Scientist: The target is a CENP-V/GFA domain-containing protein from leotiomyceta: MLGSGNHVCGNVSFVFSGEPAMTALCHCMDCQKWSGSAFSSNVAVPTAQFSVTKGLPRNPETGPELEFLAKNIVFSFVVPEGMPGITQIKTGSLQETNIPIAAEIFVTRRREYVSPVAGAIQASEML

The starting binder is a nanobody: DVQLQASGGGSVQAGGSLRLSCVASQNIFSMLSLGWYRQVPGSQRERVALILNKHEFYAGSVEGRFTISRDNAKNSIYLQMNNLKPEDSAVYYCRALYPGSYWGQGTQVTVSS

With both chains numbered sequentially, rather than by an antibody scheme, how does it sit?

Colleague: Its CDR2 lies against target Glu19, Ala21, Pro46 and the stretch from Met83 to Ile86. CDR3 follows the target's C-terminal segment, Ile121 to Leu127, and CDR1 and framework Arg47 also reach that last leucine. All structures and outcomes here are model predictions, with no binding measurements behind them.

Scientist: How would you characterise the impact of H55Y, in CDR2, on the bound state?

Colleague: The bound state is predicted to be stabilised. His55 rests on target Ala21 and Pro46. Tyrosine keeps those contacts, lies against target Glu19 and hydrogen-bonds to its backbone. Binder Asn53 also engages target Glu19, Pro20 and Ala21, so the larger ring may seat the whole loop better. This becomes the parent sequence.

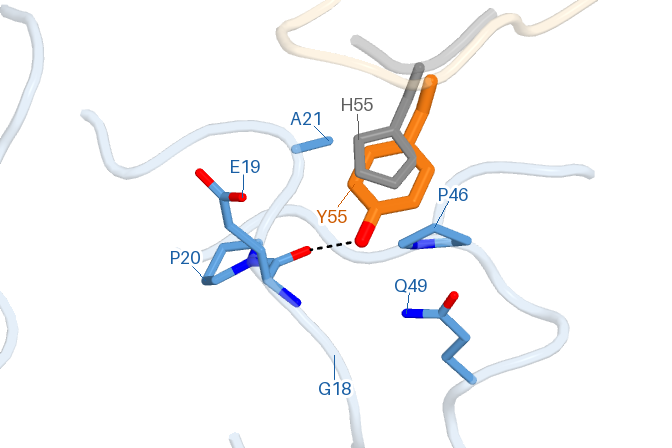
H55Y near target Glu19, Ala21 and Pro46, with the old side chain gray, the new one orange and target residues blue. Dashes in these pictures mark polar contacts in a single prediction; some don't hold up in repeat predictions, and the text doesn't count them.

Scientist: Does L97M, in CDR3, reduce how well the binder holds onto the target?

Colleague: No, the predicted hold is about the same. Methionine keeps leucine's contact with target Leu127 and trades Ala123 for Glu125. One hydrophobic side chain seems to stand in for the other, and the parent sequence keeps Leu97.

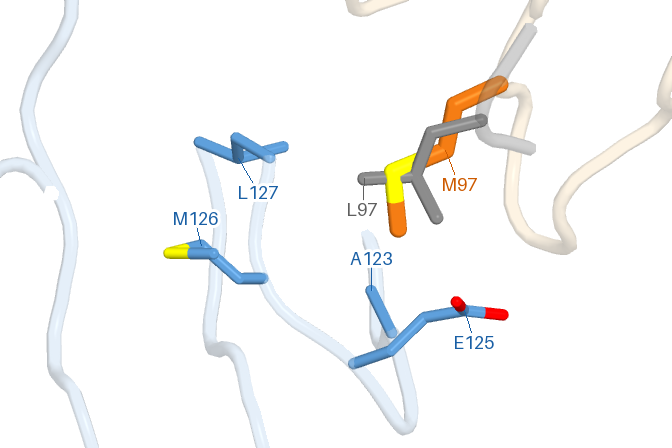
L97M beside target Ala123, Glu125 and Leu127.

Scientist: If S33D, in CDR1, were the only difference from the parent sequence, would binding remain the same?

Colleague: No, it is predicted to fall sharply. Serine sits against target Leu127, while aspartate hardly reaches it. Binder Leu32 and Leu52 lose that leucine too, and binder Arg95 loses its salt bridge to target Glu125. A negative charge is probably unwelcome in this hydrophobic cluster.

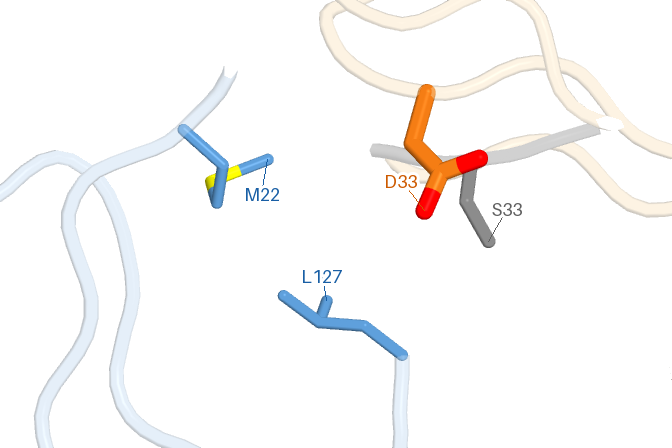
S33D with target Met22 and Leu127.

Scientist: Is the Y98L variant, in CDR3, a stronger or weaker binder than the parent sequence?

Colleague: Weaker, by prediction. The tyrosine lies against target Ile121, which leucine only grazes, and binder Leu52 and Arg95 lose contacts with target Leu127. A broad ring seems to cover Ile121 better than a shorter, branched chain.

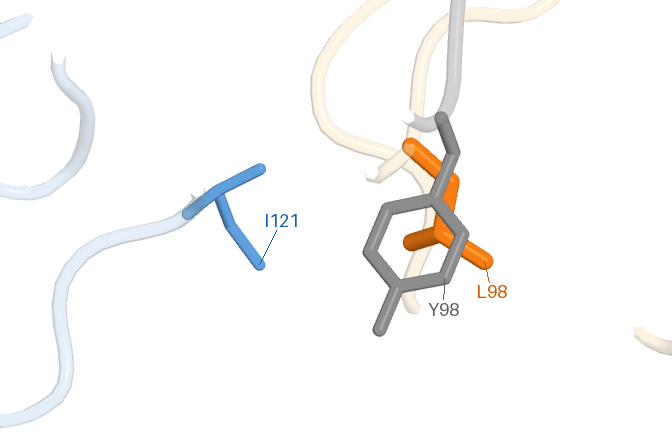
Y98L beside target Ile121.

Scientist: How does L50R+Y58R, both in CDR2, change affinity for the target?

Colleague: It probably lowers it greatly, and the model cannot place this variant with confidence. In the parent sequence, Leu50 leans on target Met83, while Tyr58 is only at the fringe. Putting a charge at a hydrophobic contact is a plausible cause, but the two mutations cannot be separated.

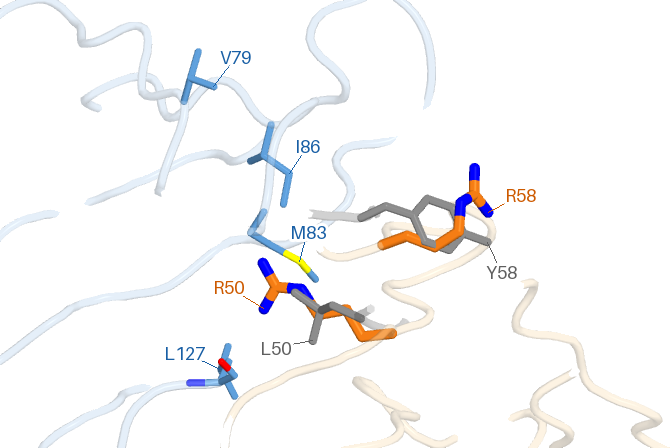
L50R+Y58R with target Val79, Met83, Ile86 and Leu127.

Scientist: Does P99T, in CDR3, strengthen binding to the target?

Colleague: Yes, it is predicted to. In the parent sequence, proline only brushes target Gln122 to Ser124. Threonine settles against Gln122 and uses its backbone to hydrogen-bond with Ser124. Unlike proline, it has a backbone NH to donate, which may help the chains pair. P99T joins H55Y in the parent sequence.

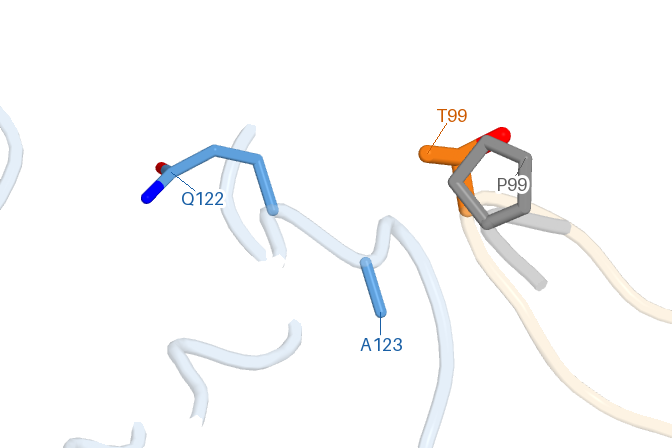
P99T near target Gln122 and Ala123.

Scientist: What does L32I+R95H, in CDR1 and CDR3, do to the bound state?

Colleague: It destabilises the modelled complex. Ile32 keeps leucine's contacts with target Ala103 and Ile121 but misses Leu127. Arg95 forms a salt bridge with target Glu125 and bonds to the backbone of Met126 and Leu127, whereas histidine, shorter and mostly neutral, makes no lasting contact. Either mutation could be responsible.

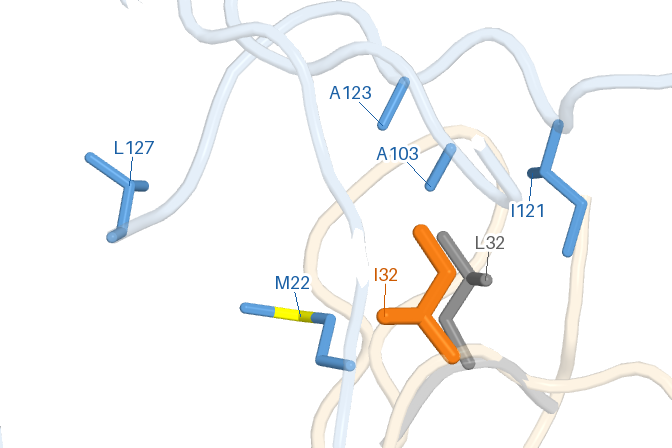
The L32I mutation with target Ala103, Ile121 and Leu127.

Scientist: Does Y55L loosen the binder's hold?

Colleague: Yes, the predicted hold is much reduced. Leucine still touches target Ala21 and Pro46 but gives up tyrosine's contacts with Glu19, and binder Asn53 lets go of target Pro20 and Ala21. Hydrophobicity alone seems insufficient here.

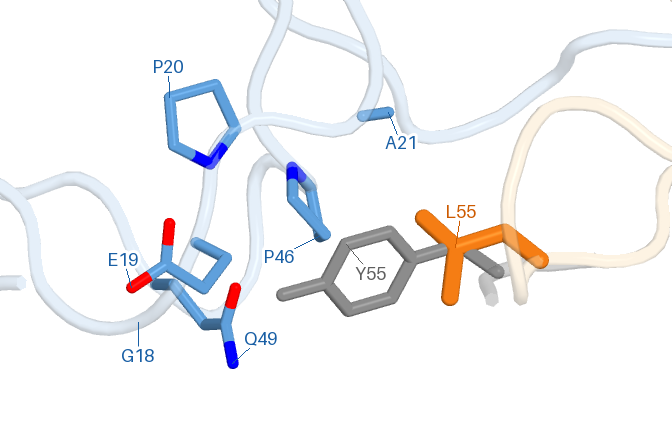
Y55L near target Glu19, Ala21 and Pro46.

Scientist: With L52Y, in CDR2, as the only difference, would binding remain the same?

Colleague: No, a large decrease is expected. Leucine touches target Ala21 and Leu127, and tyrosine adds Met22. But binder Leu50 loses target Met83, and binder Asn53 loses target Pro20 and Ala21. The bulkier ring may gain its contact by displacing its neighbours.

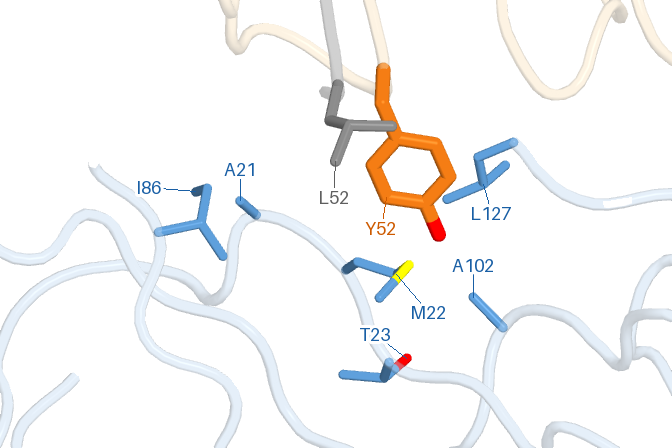
L52Y among target Ala21, Met22 and Leu127.

Scientist: Is the L32A+R95K variant stronger or weaker than the parent sequence?

Colleague: Weaker, in the model. Alanine largely vacates leucine's place against target Ala103, Ile121 and Leu127. Lysine keeps arginine's bond to the backbone of target Met126, but not its links to Glu125 and Leu127. Binder Tyr98 and Thr99 also lose their contacts. Both mutations remove interactions, so neither can be singled out.

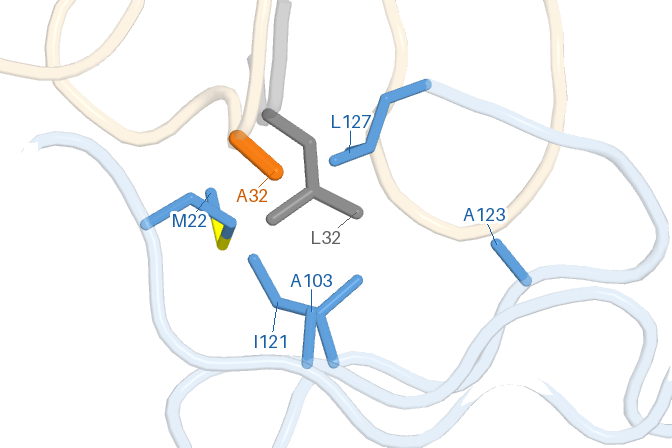
The L32A mutation with target Met22, Ala103, Ile121 and Leu127.

Scientist: How does F57I, in CDR2, change affinity?

Colleague: It probably lowers it a great deal. Phenylalanine spans target Ala21, Pro46, Gly85 and Ile86, while isoleucine reaches only Ile86. The flat ring appears to bridge parts of the target that a compact side chain cannot.

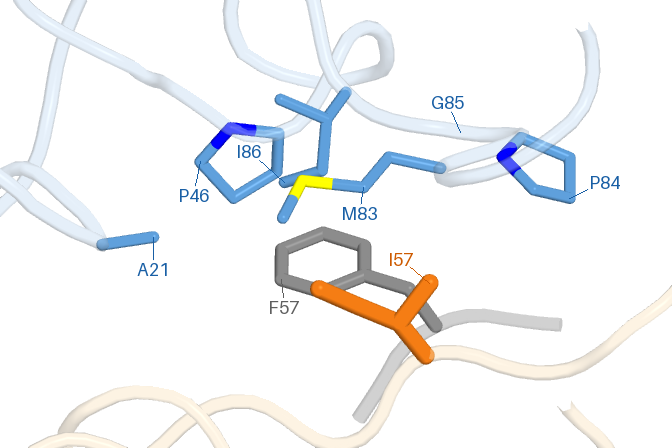
F57I among target Ala21, Pro46, Gly85 and Ile86.

Scientist: Does G100R+S101A, in CDR3, strengthen binding?

Colleague: Yes, predicted binding strengthens. Arg100, like the glycine, only skims target Ser124 and Glu125. Ser101 hydrogen-bonds to that glutamate, and Ala101 does so through its backbone. Binder Leu97 gains target Ala123, though binder Arg95 loses its salt bridge. These contacts don't clearly explain the gain or assign it to either mutation. Both enter the parent sequence.

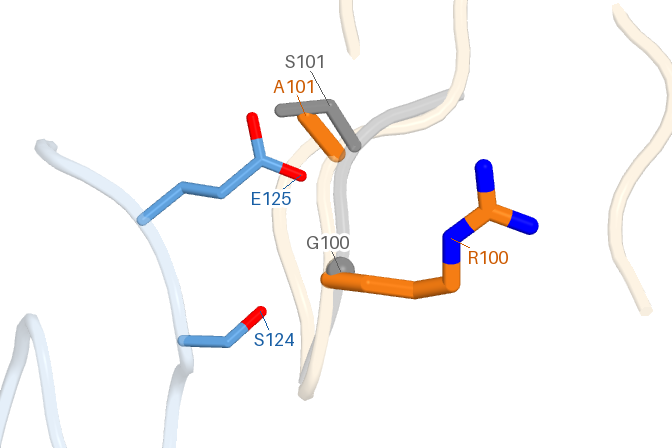
G100R+S101A beside target Ser124 and Glu125.

Scientist: How would you characterise the impact of Y58L on the bound state?

Colleague: The modelled bound state is essentially unaltered. Both side chains make only glancing contact around target Met83 and Pro84, so the ring probably contributes little. The parent sequence keeps Tyr58.

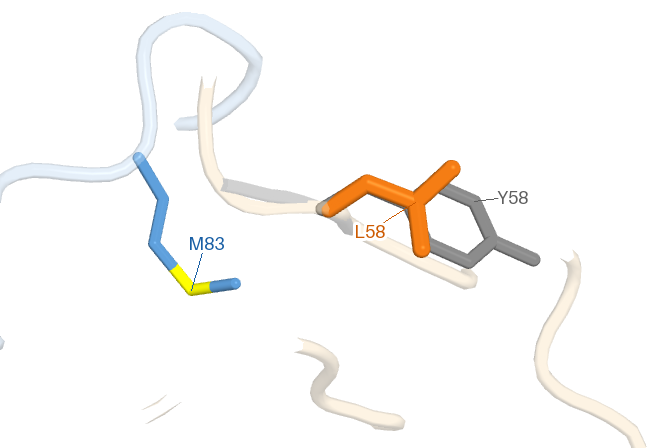
Y58L near target Met83.

Scientist: Does Y55L reduce the hold of the current parent sequence?

Colleague: Yes, the predicted hold again drops steeply. Leucine keeps target Ala21 and Pro46 but loses Glu19, and binder Asn53 loses its hydrogen bonds to target Glu19 and Pro20. The altered CDR3 does not appear to compensate.

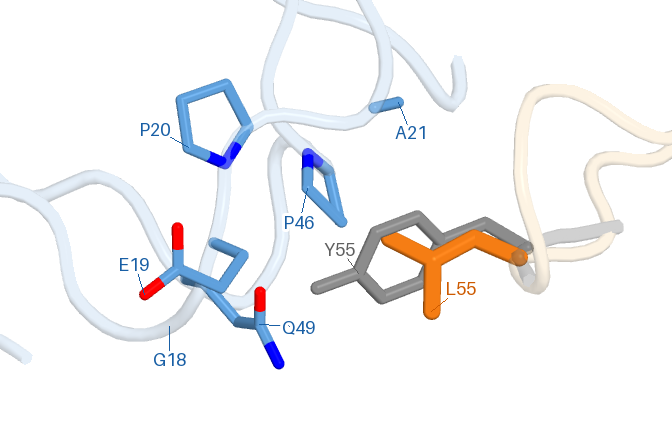
Y55L with target Glu19, Pro20, Ala21 and Pro46.

Scientist: If S33L were the only difference, would binding remain the same?

Colleague: No, it is expected to decrease. Leucine presses against target Leu127, which serine now scarcely touches, and binder Arg95 regains its salt bridge. However, Arg95 loses its bond to the Leu127 backbone, and binder Leu97 and Thr99 lose contacts with target Ala123 and Ser124. Taken with the aspartate result, this suggests the site suits something small and uncharged.

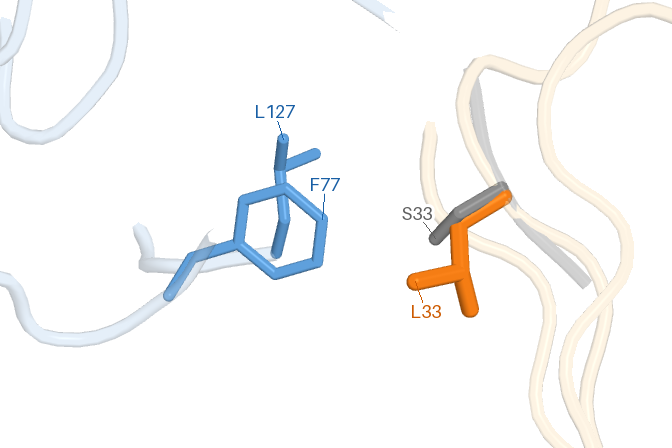
S33L with target Phe77 and Leu127.

Scientist: Is the Y55F+Y98F variant a stronger or weaker binder than the parent sequence?

Colleague: Neither, it is predicted to be about on par. Phe98 still covers target Ile121, and Phe55 still covers target Ala21 and Pro46, although its Glu19 contacts and binder Asn53's hydrogen bonds disappear. Since leucine fares worse at both positions, the rings probably matter more than the hydroxyls or those bonds. The parent sequence keeps both tyrosines.

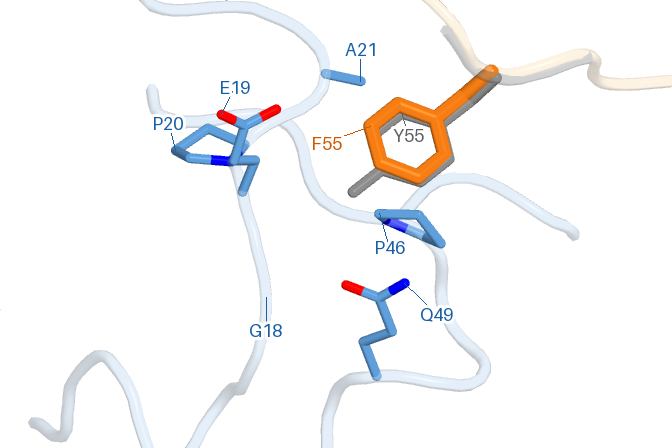
The Y55F mutation near target Glu19, Ala21 and Pro46.

Scientist: How does F57M change affinity?

Colleague: It probably lowers it. Like isoleucine, methionine retains target Ile86 but loses Ala21, Pro46 and Gly85. The predicted penalty is milder, perhaps because a flexible chain fits more easily, though the contacts don't show why.

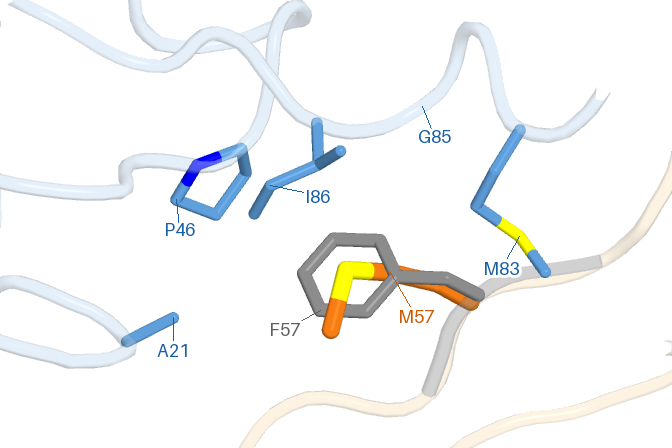
F57M among target Ala21, Pro46, Gly85 and Ile86.

Scientist: Does R100L strengthen binding?

Colleague: No, predicted binding stays about the same. Neither side chain does more than brush the target around Ser124. Binder Ala101 loses its bond to target Glu125, while binder Arg95 regains its salt bridge there. A positive charge at position 100 therefore looks dispensable, though the parent sequence keeps Arg100.

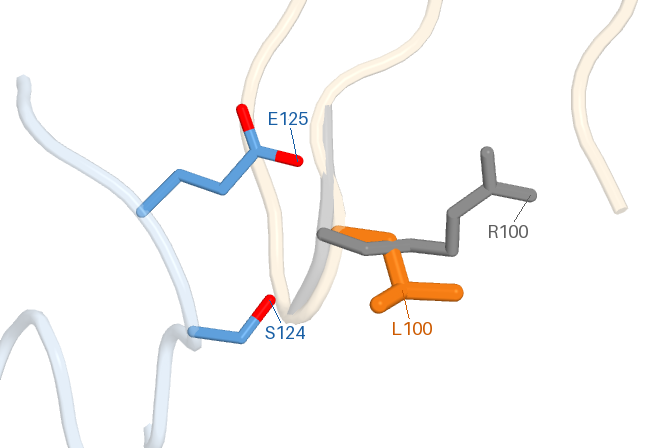
R100L beside target Ser124 and Glu125.

Scientist: What is the impact of L32K+Y58R on the bound state?

Colleague: It is strongly destabilised in the prediction. Leu32 touches target Met22, Ala103, Ile121 and Leu127, and lysine keeps only Ile121. Arg58 stays at the fringe, like the tyrosine, and binder Lys54 loses its salt bridge to target Glu19. A charge in the hydrophobic patch is a likely cause, but Y58R is never tested alone and may contribute.

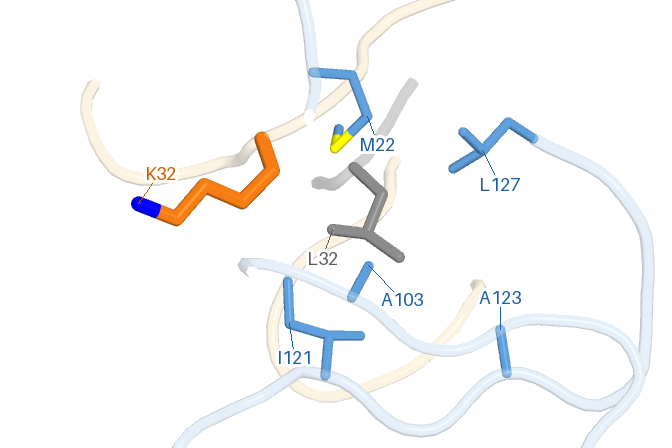
The L32K mutation with target Met22, Ala103, Ile121 and Leu127.

Scientist: Which design comes out best overall?

Colleague: The one carrying H55Y+P99T+G100R+S101A, which has a confidently modelled interface and is predicted to bind far better than the start: DVQLQASGGGSVQAGGSLRLSCVASQNIFSMLSLGWYRQVPGSQRERVALILNKYEFYAGSVEGRFTISRDNAKNSIYLQMNNLKPEDSAVYYCRALYTRAYWGQGTQVTVSS

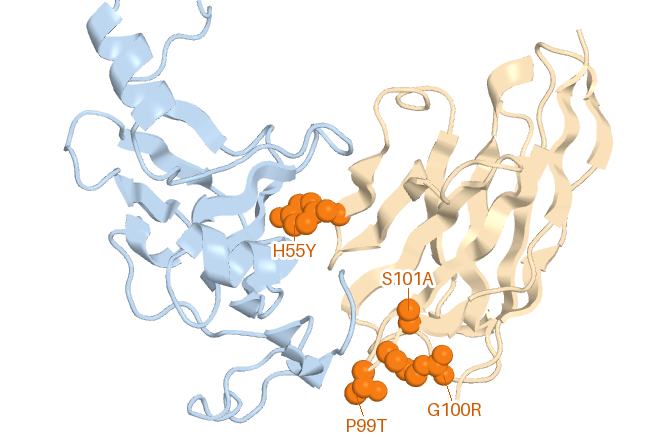
The final complex, with the target pale blue, the binder pale orange and side chains that differ from the start as orange spheres.

Scientist: What does this target want from a binder?

Colleague: The predictions favor aromatic rings at three binder positions: phenylalanine at 57, spanning target Ala21, Pro46, Gly85 and Ile86; tyrosine or phenylalanine at 55, over target Ala21 and Pro46; and either of those at 98, against target Ile121. Aliphatic replacements fare worse at all three.

Around target Leu127, they favor leucine at binder position 52, leucine or methionine at 97, and a small serine at 33. Binder Leu32, Leu50 and Arg95 also look worth keeping, although the evidence comes only from paired mutations. Along the target's C-terminal segment, the model prefers threonine to proline at binder position 99, with backbone hydrogen bonds to target Ser124. It also prefers Arg100 with Ala101 to the original pair, while positions 58 and 100 each tolerate leucine.

The things to avoid are charges beside the hydrophobic contacts and extra bulk at binder positions 33 and 52, where a new contact comes at the expense of existing ones.